Engineer: This site on inosine-5'-monophosphate dehydrogenase from Bacillota mixes oily helical surface with charged side chains and a polar loop. How does a minibinder cover the first while accommodating the rest?

The target sequence is: MKINSVLKHDFHTIHTNDSIDKALDFMNKSNVNGMPVVDNDNNLVGMVVKADIYRFMVHPGHYVSCPVEWVMSKSVIVAQSDEDLFTIAKRLRKNDIIAMPVVEGEKIIGIISIEDLLDYFLNVDPQNDSFGYADGSLEE

The starting binder, 89 residues long, is: STARDRLMAAFESGGGGRSPNELFEQYIRDVLADPAQVENATFDDVNDVFILLLKHAKESSYETFHETAQILKAQHKAARERYRGYANN

Folding the sequences together gives this model.
């Protein structure tokens, strides 16, 4: 099973030196609770989420004008571009998330979600010999 | 108990002589009989059933697999409408 067939390429990122208020504005307008953070080389370097921003802003001297880099989490749950879809589904469940960035090296190439996986599997026959992990090799 | 809870319990107990396909058929019937099973499903409910469906994909007919996946998609849509966005780590 190939990740590219389910990968959502129309995704948005924010730069490390963008302000927290820019990130909040985007998240509010797009009804999302978090965003991938990239550096000037377009490497994925973190995730910023609303909960961390609010926690950041309770401290004196912490303002919405501060850069996203100061509040982002550098420990990001990601999928590699060559991973199979069952492993990706289990990682989402294990970490209690419904979406995560997909990377090739350090570059974010898309977002993958449970919805994307469901849409893919709606069009496959599980009895087909080309069905990715149907031979049982995906059992962990 | 929810349809998700009953399905999970059935698999944990070894199915009681029913195949995985038959267990998913019962899940489909339970969900179709009670609209709340779609309207109130959480993202975790969807993910749990989805992983189980993938694990037993070869043991499911095309129709049972497809109908289960359709239910999961409807449940995910309802849950997303309650949150109105992406979930992130």
């Amino acid at each position: 099973m190939k990740i590219n067939s389910v990968l959502k390429h129309d995704f948005h990122t924010i730069h490390t030196n963008d302000s927290i208020d820019k990130a909040l504005d985007f998240m509010n307008k797009s009804n999302v609770n978090g965003m991938p953070v990239v550096d000037n080389d377009n490497n994925l370097v973190g995730m910023v989420v609303k909960a961390d921003i609010y926690r950041f802003m309770v401290h004196p001297g912490h303002y919405v004008s501060c850069p996203v880099e100061w509040v982002m989490s550098k420990s990001v749950i990601v999928a590699q571009s060559d991973e199979d879809l069952f492993t990706i589904a289990k990682r989402l469940r294990k970490n209690d998330i419904i979406a995560m960035p997909v990377v090739e090296g350090e570059k974010i190439i898309g977002i993958i979600s449970i919805e994307d996986l469901l849409d893919y599997f709606l069009n496959v026959d599980p009895q087909n010999d080309s069905f990715g992990y149907a031979d049982g090799s995906l059992e962990e | 108990s929810t349809a998700r809870d009953r399905l999970m319990a059935a698999f944990e107990s070894g199915g009681g002589g029913r195949s995985p396909n038959e267990l998913f058929e019962q899940y489909i019937r339970d969900v179709l009989a009670d609209p709340a099973q779609v309207e109130n499903a959480t993202f975790d409910d969807v993910n749990d059933v989805f992983i189980l469906l993938l694990k037993h994909a070869k043991e499911s007919s095309y129709e049972t697999f497809h109908e289960t996946a359709q239910i999961l998609k409807a449940q995910h849509k309802a849950a997303r409408e309650r949150y109105r966005g992406y979930a992130n780590n």

Analyst: None of these binders has been made or assayed, so every structure and outcome is a prediction. In the starting model, the binder meets the target mainly through helices 4 and 5 and the loop between them.

Engineer: The first round swaps binder Gln70 to Arg, in helix 5. How does it fare?

Analyst: It ranks about level with the start, which remains the running best. Glutamine rests against target Leu122, while arginine only grazes it, so that contact seems to matter little.

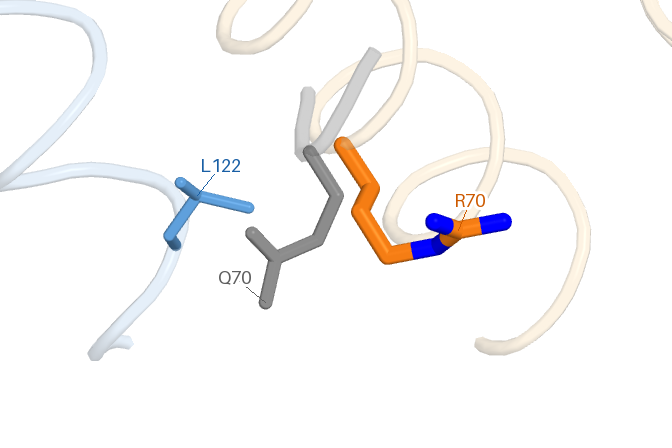
Gln70 to Arg beside target Leu122, with the old side chain gray, the new one orange and the target's residues blue. Dashes in these pictures mark polar contacts in a single prediction; the text follows the consensus of the predictions, so the two can differ.

Engineer: What about Tyr62 to Arg, in the same helix?

Analyst: The swap is predicted to be harmless, but brings no gain and is not kept. Tyrosine lies against Asp125 in the target's loop, and arginine lies against neighboring Pro126, apparently an even trade.

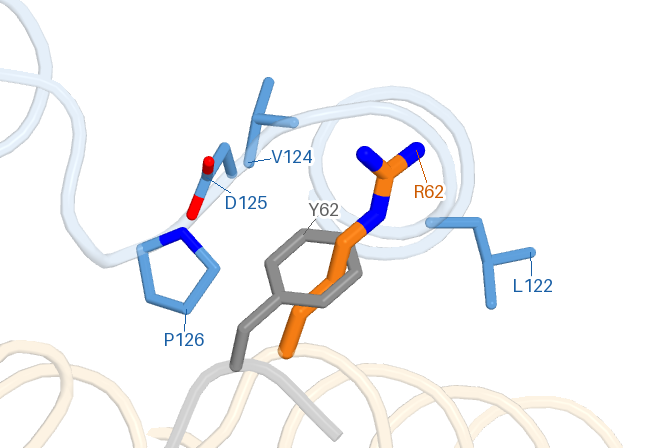
Tyr62 to Arg, with target Leu122, Val124, Asp125 and Pro126.

Engineer: And Phe43 to Glu, in helix 4?

Analyst: That ranks lower. The phenylalanine ring covers target Ile98. The glutamate variant cannot be placed reliably, so any reason is an inference, but a carboxylate would make a poor partner for isoleucine and could be repelled by nearby target Asp96.

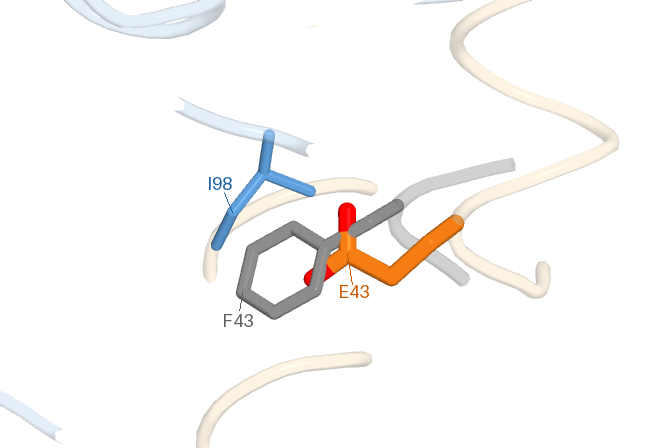
Phe43 to Glu, with target Ile98.

Engineer: Back in helix 5, what does Ala69 to Tyr do?

Analyst: It gives a large predicted loss. Alanine's methyl group sits against target Leu122, and with tyrosine the modelled complex becomes uncertain. Perhaps the long, rigid ring and its hydroxyl cannot fit where the two helices meet.

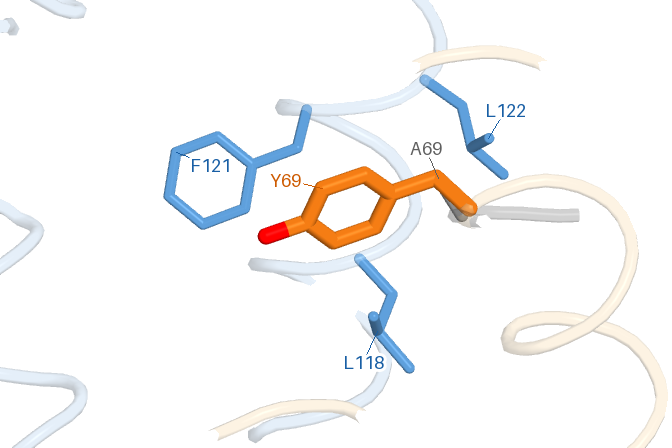
Ala69 to Tyr, with target Leu118, Phe121 and Leu122.

Engineer: How about Leu72 to Ala, a turn further along?

Analyst: The variant is a poorer predicted binder. Leucine reaches target Leu118, and a methyl group is probably too short to cover that nonpolar surface, though there is no dependable structure to confirm it.

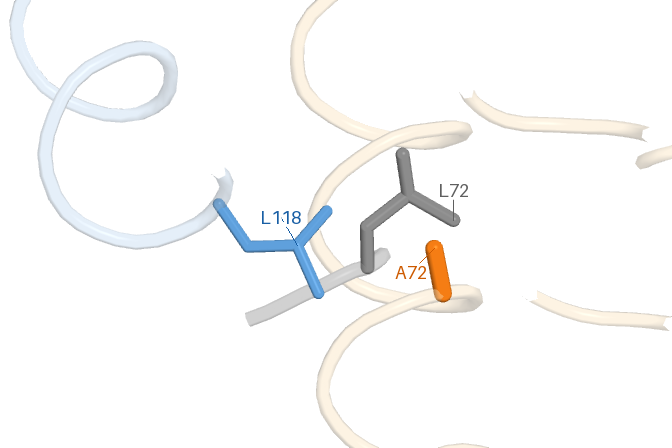
Leu72 to Ala, with target Leu118.

Engineer: What happens with Phe43 to Leu?

Analyst: The ranking hardly moves, and phenylalanine stays. Leucine meets target Ile98 as the ring does, so aromatic character seems unnecessary here. Elsewhere, binder His76 picks up target Ile114, while binder Lys58 loses a backbone hydrogen bond to target Gln127.

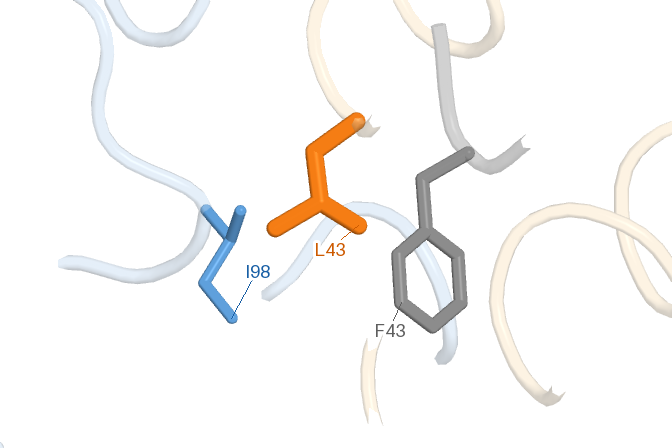
Phe43 to Leu, with target Ile98.

Engineer: And Phe65 to Asp, in helix 5?

Analyst: It underperforms badly in silico. Phenylalanine nestles among target Phe121, Pro126 and Phe131, where helix gives way to loop. The aspartate variant has no trustworthy placement, but it plausibly leaves a gap and puts a charge where shedding water is costly.

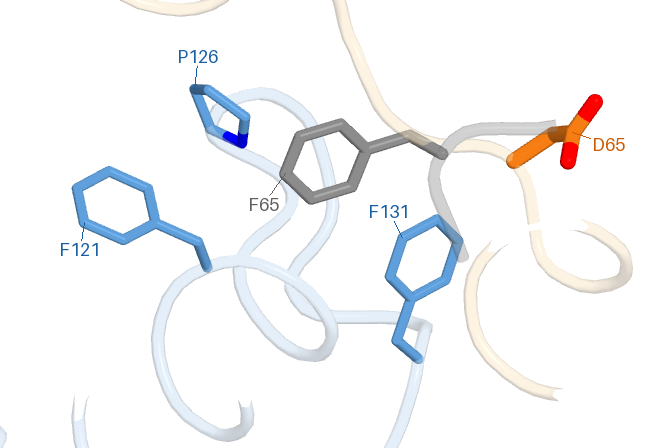
Phe65 to Asp, with target Phe121, Pro126 and Phe131.

Engineer: What comes of Ala69 to Ile?

Analyst: It ranks far higher and becomes the running best. Where alanine reaches only target Leu122, isoleucine spans Leu118, Phe121 and Leu122. Binder Lys73 also gains target Leu118 and binder His76 gains target Ile114, while binder Gln70 eases off Leu122. Since tyrosine fares so poorly here, bulk alone is no explanation. A compact, branched hydrocarbon probably matches the shape of this oily helix face.

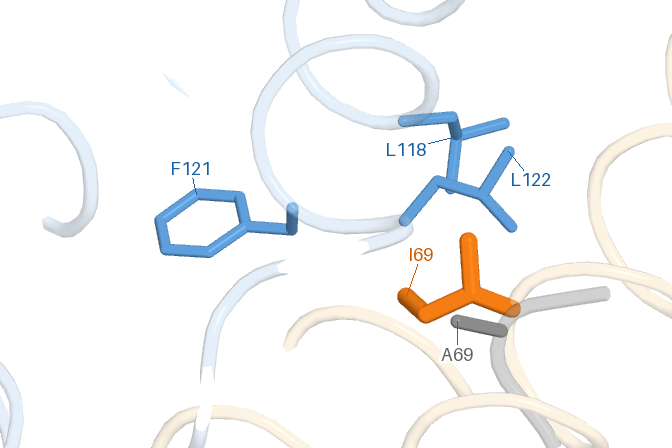
Ala69 to Ile, with target Leu118, Phe121 and Leu122.

Engineer: With Ile69 carried forward, the next round swaps Asn47 to Leu, in helix 4.

Analyst: That is a predicted gain, and Leu47 joins Ile69 in the running best. Asparagine contacts target Arg93 and Ile114. Leucine keeps both and adds target Leu92, although binder Arg4 now sits near the like charge of Arg93. Leucine may simply suit this partly nonpolar spot better than an amide does.

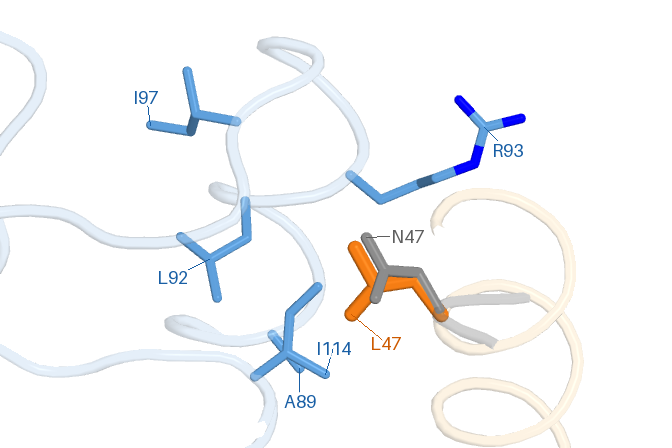
Asn47 to Leu, with target Ala89, Leu92, Arg93, Ile97 and Ile114.

Engineer: What about Lys55 to Glu, further along that helix?

Analyst: It makes no clear predicted difference and is left behind. Lysine skims target Phe86 and Leu138, whereas glutamate settles against Phe86, and binder Tyr62 loses target Asn123. Neither charge appears to be preferred.

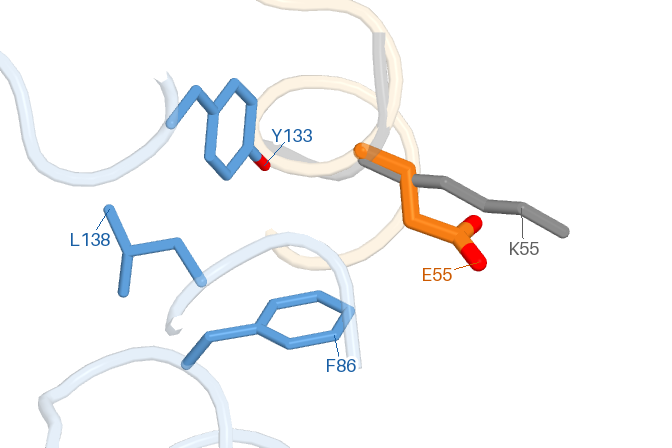
Lys55 to Glu, with target Phe86, Tyr133 and Leu138.

Engineer: How does Gln70 to Arg do in this background?

Analyst: Again it ranks level, so glutamine stays. Both side chains only brush target Leu122. Binder Tyr62 lets go of target Asn123 and Pro126 at no evident cost.

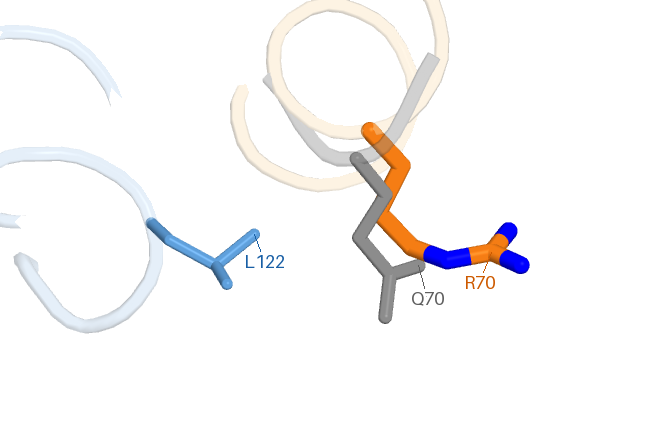
Gln70 to Arg, with target Leu122.

Engineer: And Tyr62 to Lys?

Analyst: It ties with the running best, which stands. Tyrosine here stretches along the target loop from Asn123 to Pro126, and lysine keeps only Pro126. Binder Ile69 also loses target Phe121, while binder Gln70 regains target Leu122. A broad contact with this loop evidently need not be a valuable one.

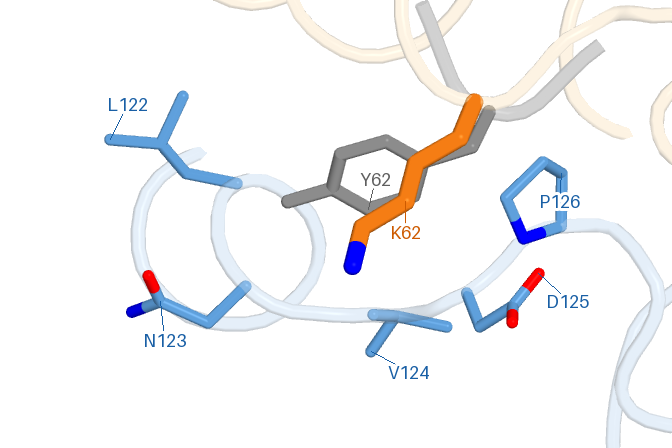
Tyr62 to Lys, with target Leu122 through Pro126.

Engineer: What does Asp48 to Tyr do, in helix 4?

Analyst: It is predicted to be very harmful. Aspartate lies against target Arg93 and forms a salt bridge with it. Tyrosine still touches the arginine but cannot balance its charge, which is the likely cause. Binder Asp44 also loses its close fit against Arg93, and binder Tyr62 parts from target Asn123.

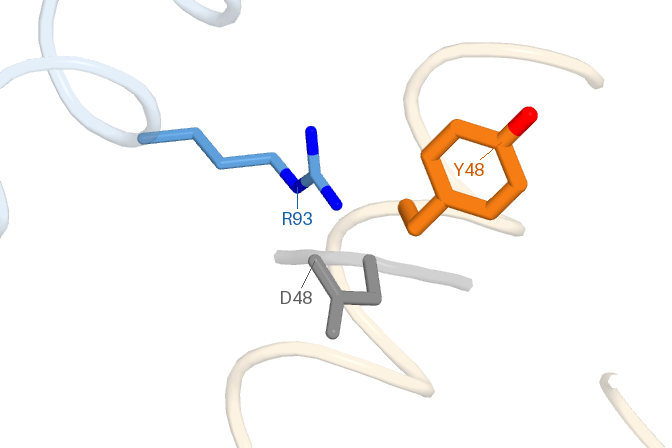
Asp48 to Tyr, with target Arg93.

Engineer: How about Arg84 to Gly, in the loop after helix 5?

Analyst: The prediction is essentially unchanged, and the swap is not kept. Arginine has no lasting contact with the target, and glycine only skirts target Asn31 and Asn33, so little seems to be at stake.

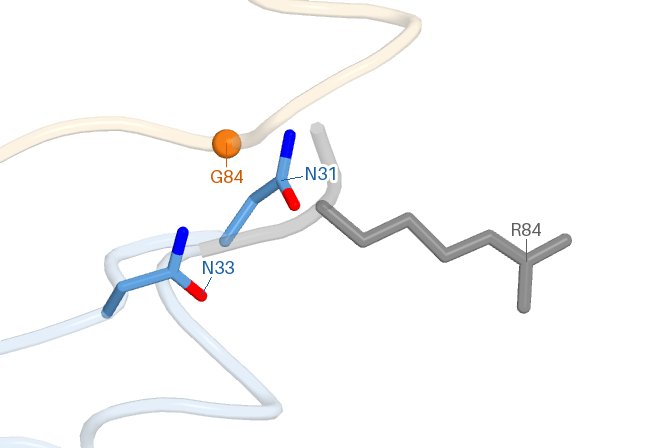
Arg84 to Gly near target Asn31 and Asn33, with the old binder laid onto the new pose.

Engineer: And Phe43 to Lys?

Analyst: It ranks alongside the running best without replacing it. Phenylalanine now touches target Ile98 and Ile114. Lysine keeps Ile98, gives up Ile114 and forms a salt bridge with target Asp96. Taken with leucine and glutamate, this suggests the position accepts hydrocarbon against Ile98, even with a positive tip, but dislikes a negative one.

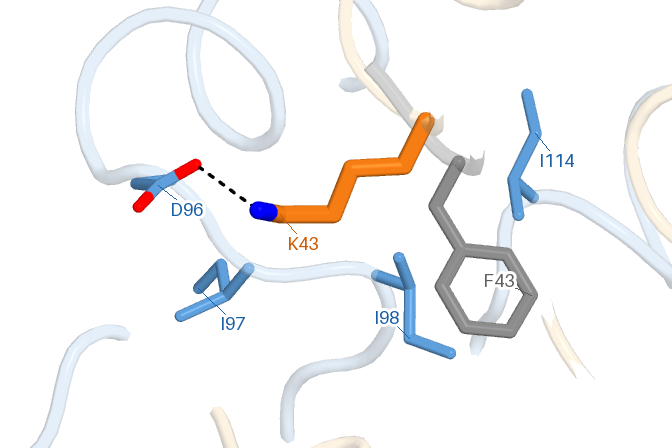
Phe43 to Lys, with target Asp96, Ile97, Ile98 and Ile114.

Engineer: What about Leu47 to Ser?

Analyst: This swap is predicted to be harmless, though leucine stays. Serine keeps target Arg93 but loses Leu92 and Ile114. Meanwhile, binder Leu54 gains target Phe131, and binder Arg4 is no longer close to Arg93. Those shifts may compensate, but the contacts do not settle it. Extra nonpolar contact is therefore a doubtful explanation for leucine's advantage over asparagine.

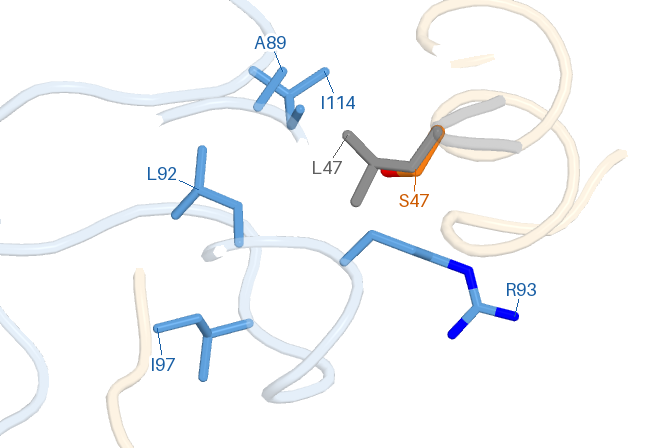
Leu47 to Ser, with target Ala89, Leu92, Arg93, Ile97 and Ile114.

Engineer: How does Asn88 to Ser fare, in the binder's tail?

Analyst: There is neither a predicted gain nor a loss, so asparagine remains. It makes only glancing contact with target Ile98, and serine finds no steady partner. Binder Tyr62 slips off target Pro126, again without apparent consequence.

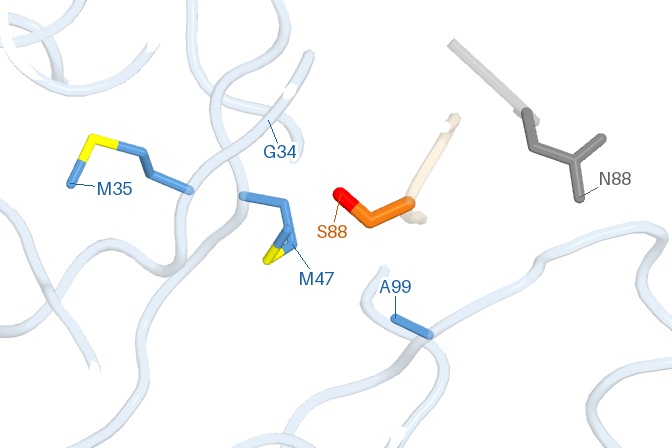
Asn88 to Ser near target Gly34, Met35, Met47 and Ala99, with the old binder laid onto the new pose.

Engineer: And Phe50 to Tyr, in helix 4?

Analyst: That makes a far poorer predicted binder. Phenylalanine sits in a pocket of target Ala89, Leu117, Leu118 and Phe121. With tyrosine the binder docks differently, and the side chain meets target Phe121 and Leu122 and hydrogen bonds to target Asn128. The pocket probably offers the added hydroxyl neither room nor a polar partner.

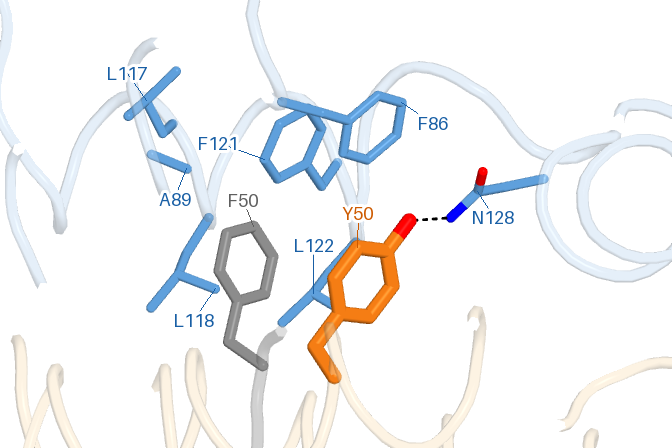
Phe50 to Tyr, with target Phe86, Ala89, Leu117, Leu118, Phe121, Leu122 and Asn128.

Engineer: Which design is best overall?

Analyst: The one combining Ala69 to Ile with Asn47 to Leu. It ranks far higher than the start, and its interface is predicted with confidence.

Its sequence is: STARDRLMAAFESGGGGRSPNELFEQYIRDVLADPAQVENATFDDVLDVFILLLKHAKESSYETFHETIQILKAQHKAARERYRGYANN

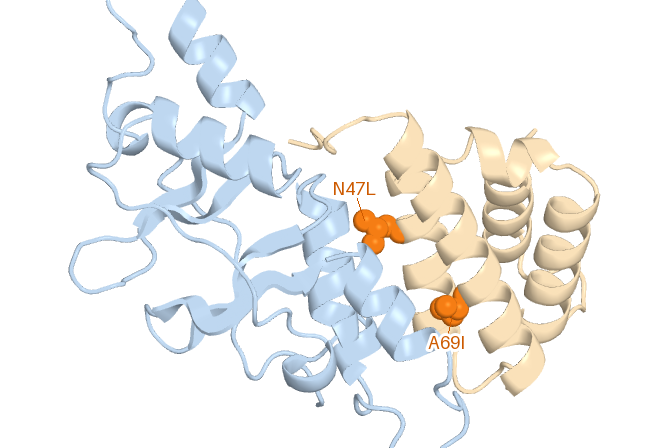
The whole final complex, with the target pale blue, the binder pale orange, and binder Leu47 and Ile69 as orange spheres.

Engineer: So what does this target want from a binder?

Analyst: The predictions favor a closely fitted nonpolar core against target Leu118, Phe121 and Leu122. On the binder, that means phenylalanine at 50 and 65, a branched aliphatic side chain like isoleucine at 69, and leucine at 72. Beside the core, they favor an acid at binder 48 to pair with target Arg93. Binder Ile51 and Leu54 cover target Phe86 in the model, and binder Lys73 pairs with target Asp119, but no swap probes them.

There is more freedom at binder 47, where leucine outranks asparagine and serine does about as well as leucine, and at 43, which accepts phenylalanine, leucine or lysine. Binder positions 55, 62, 70, 84 and 88 are indifferent to the swaps tried. The predictions argue against an acid at 43 or 65, trimming 72 to alanine, and tyrosine at 48, 50 or 69.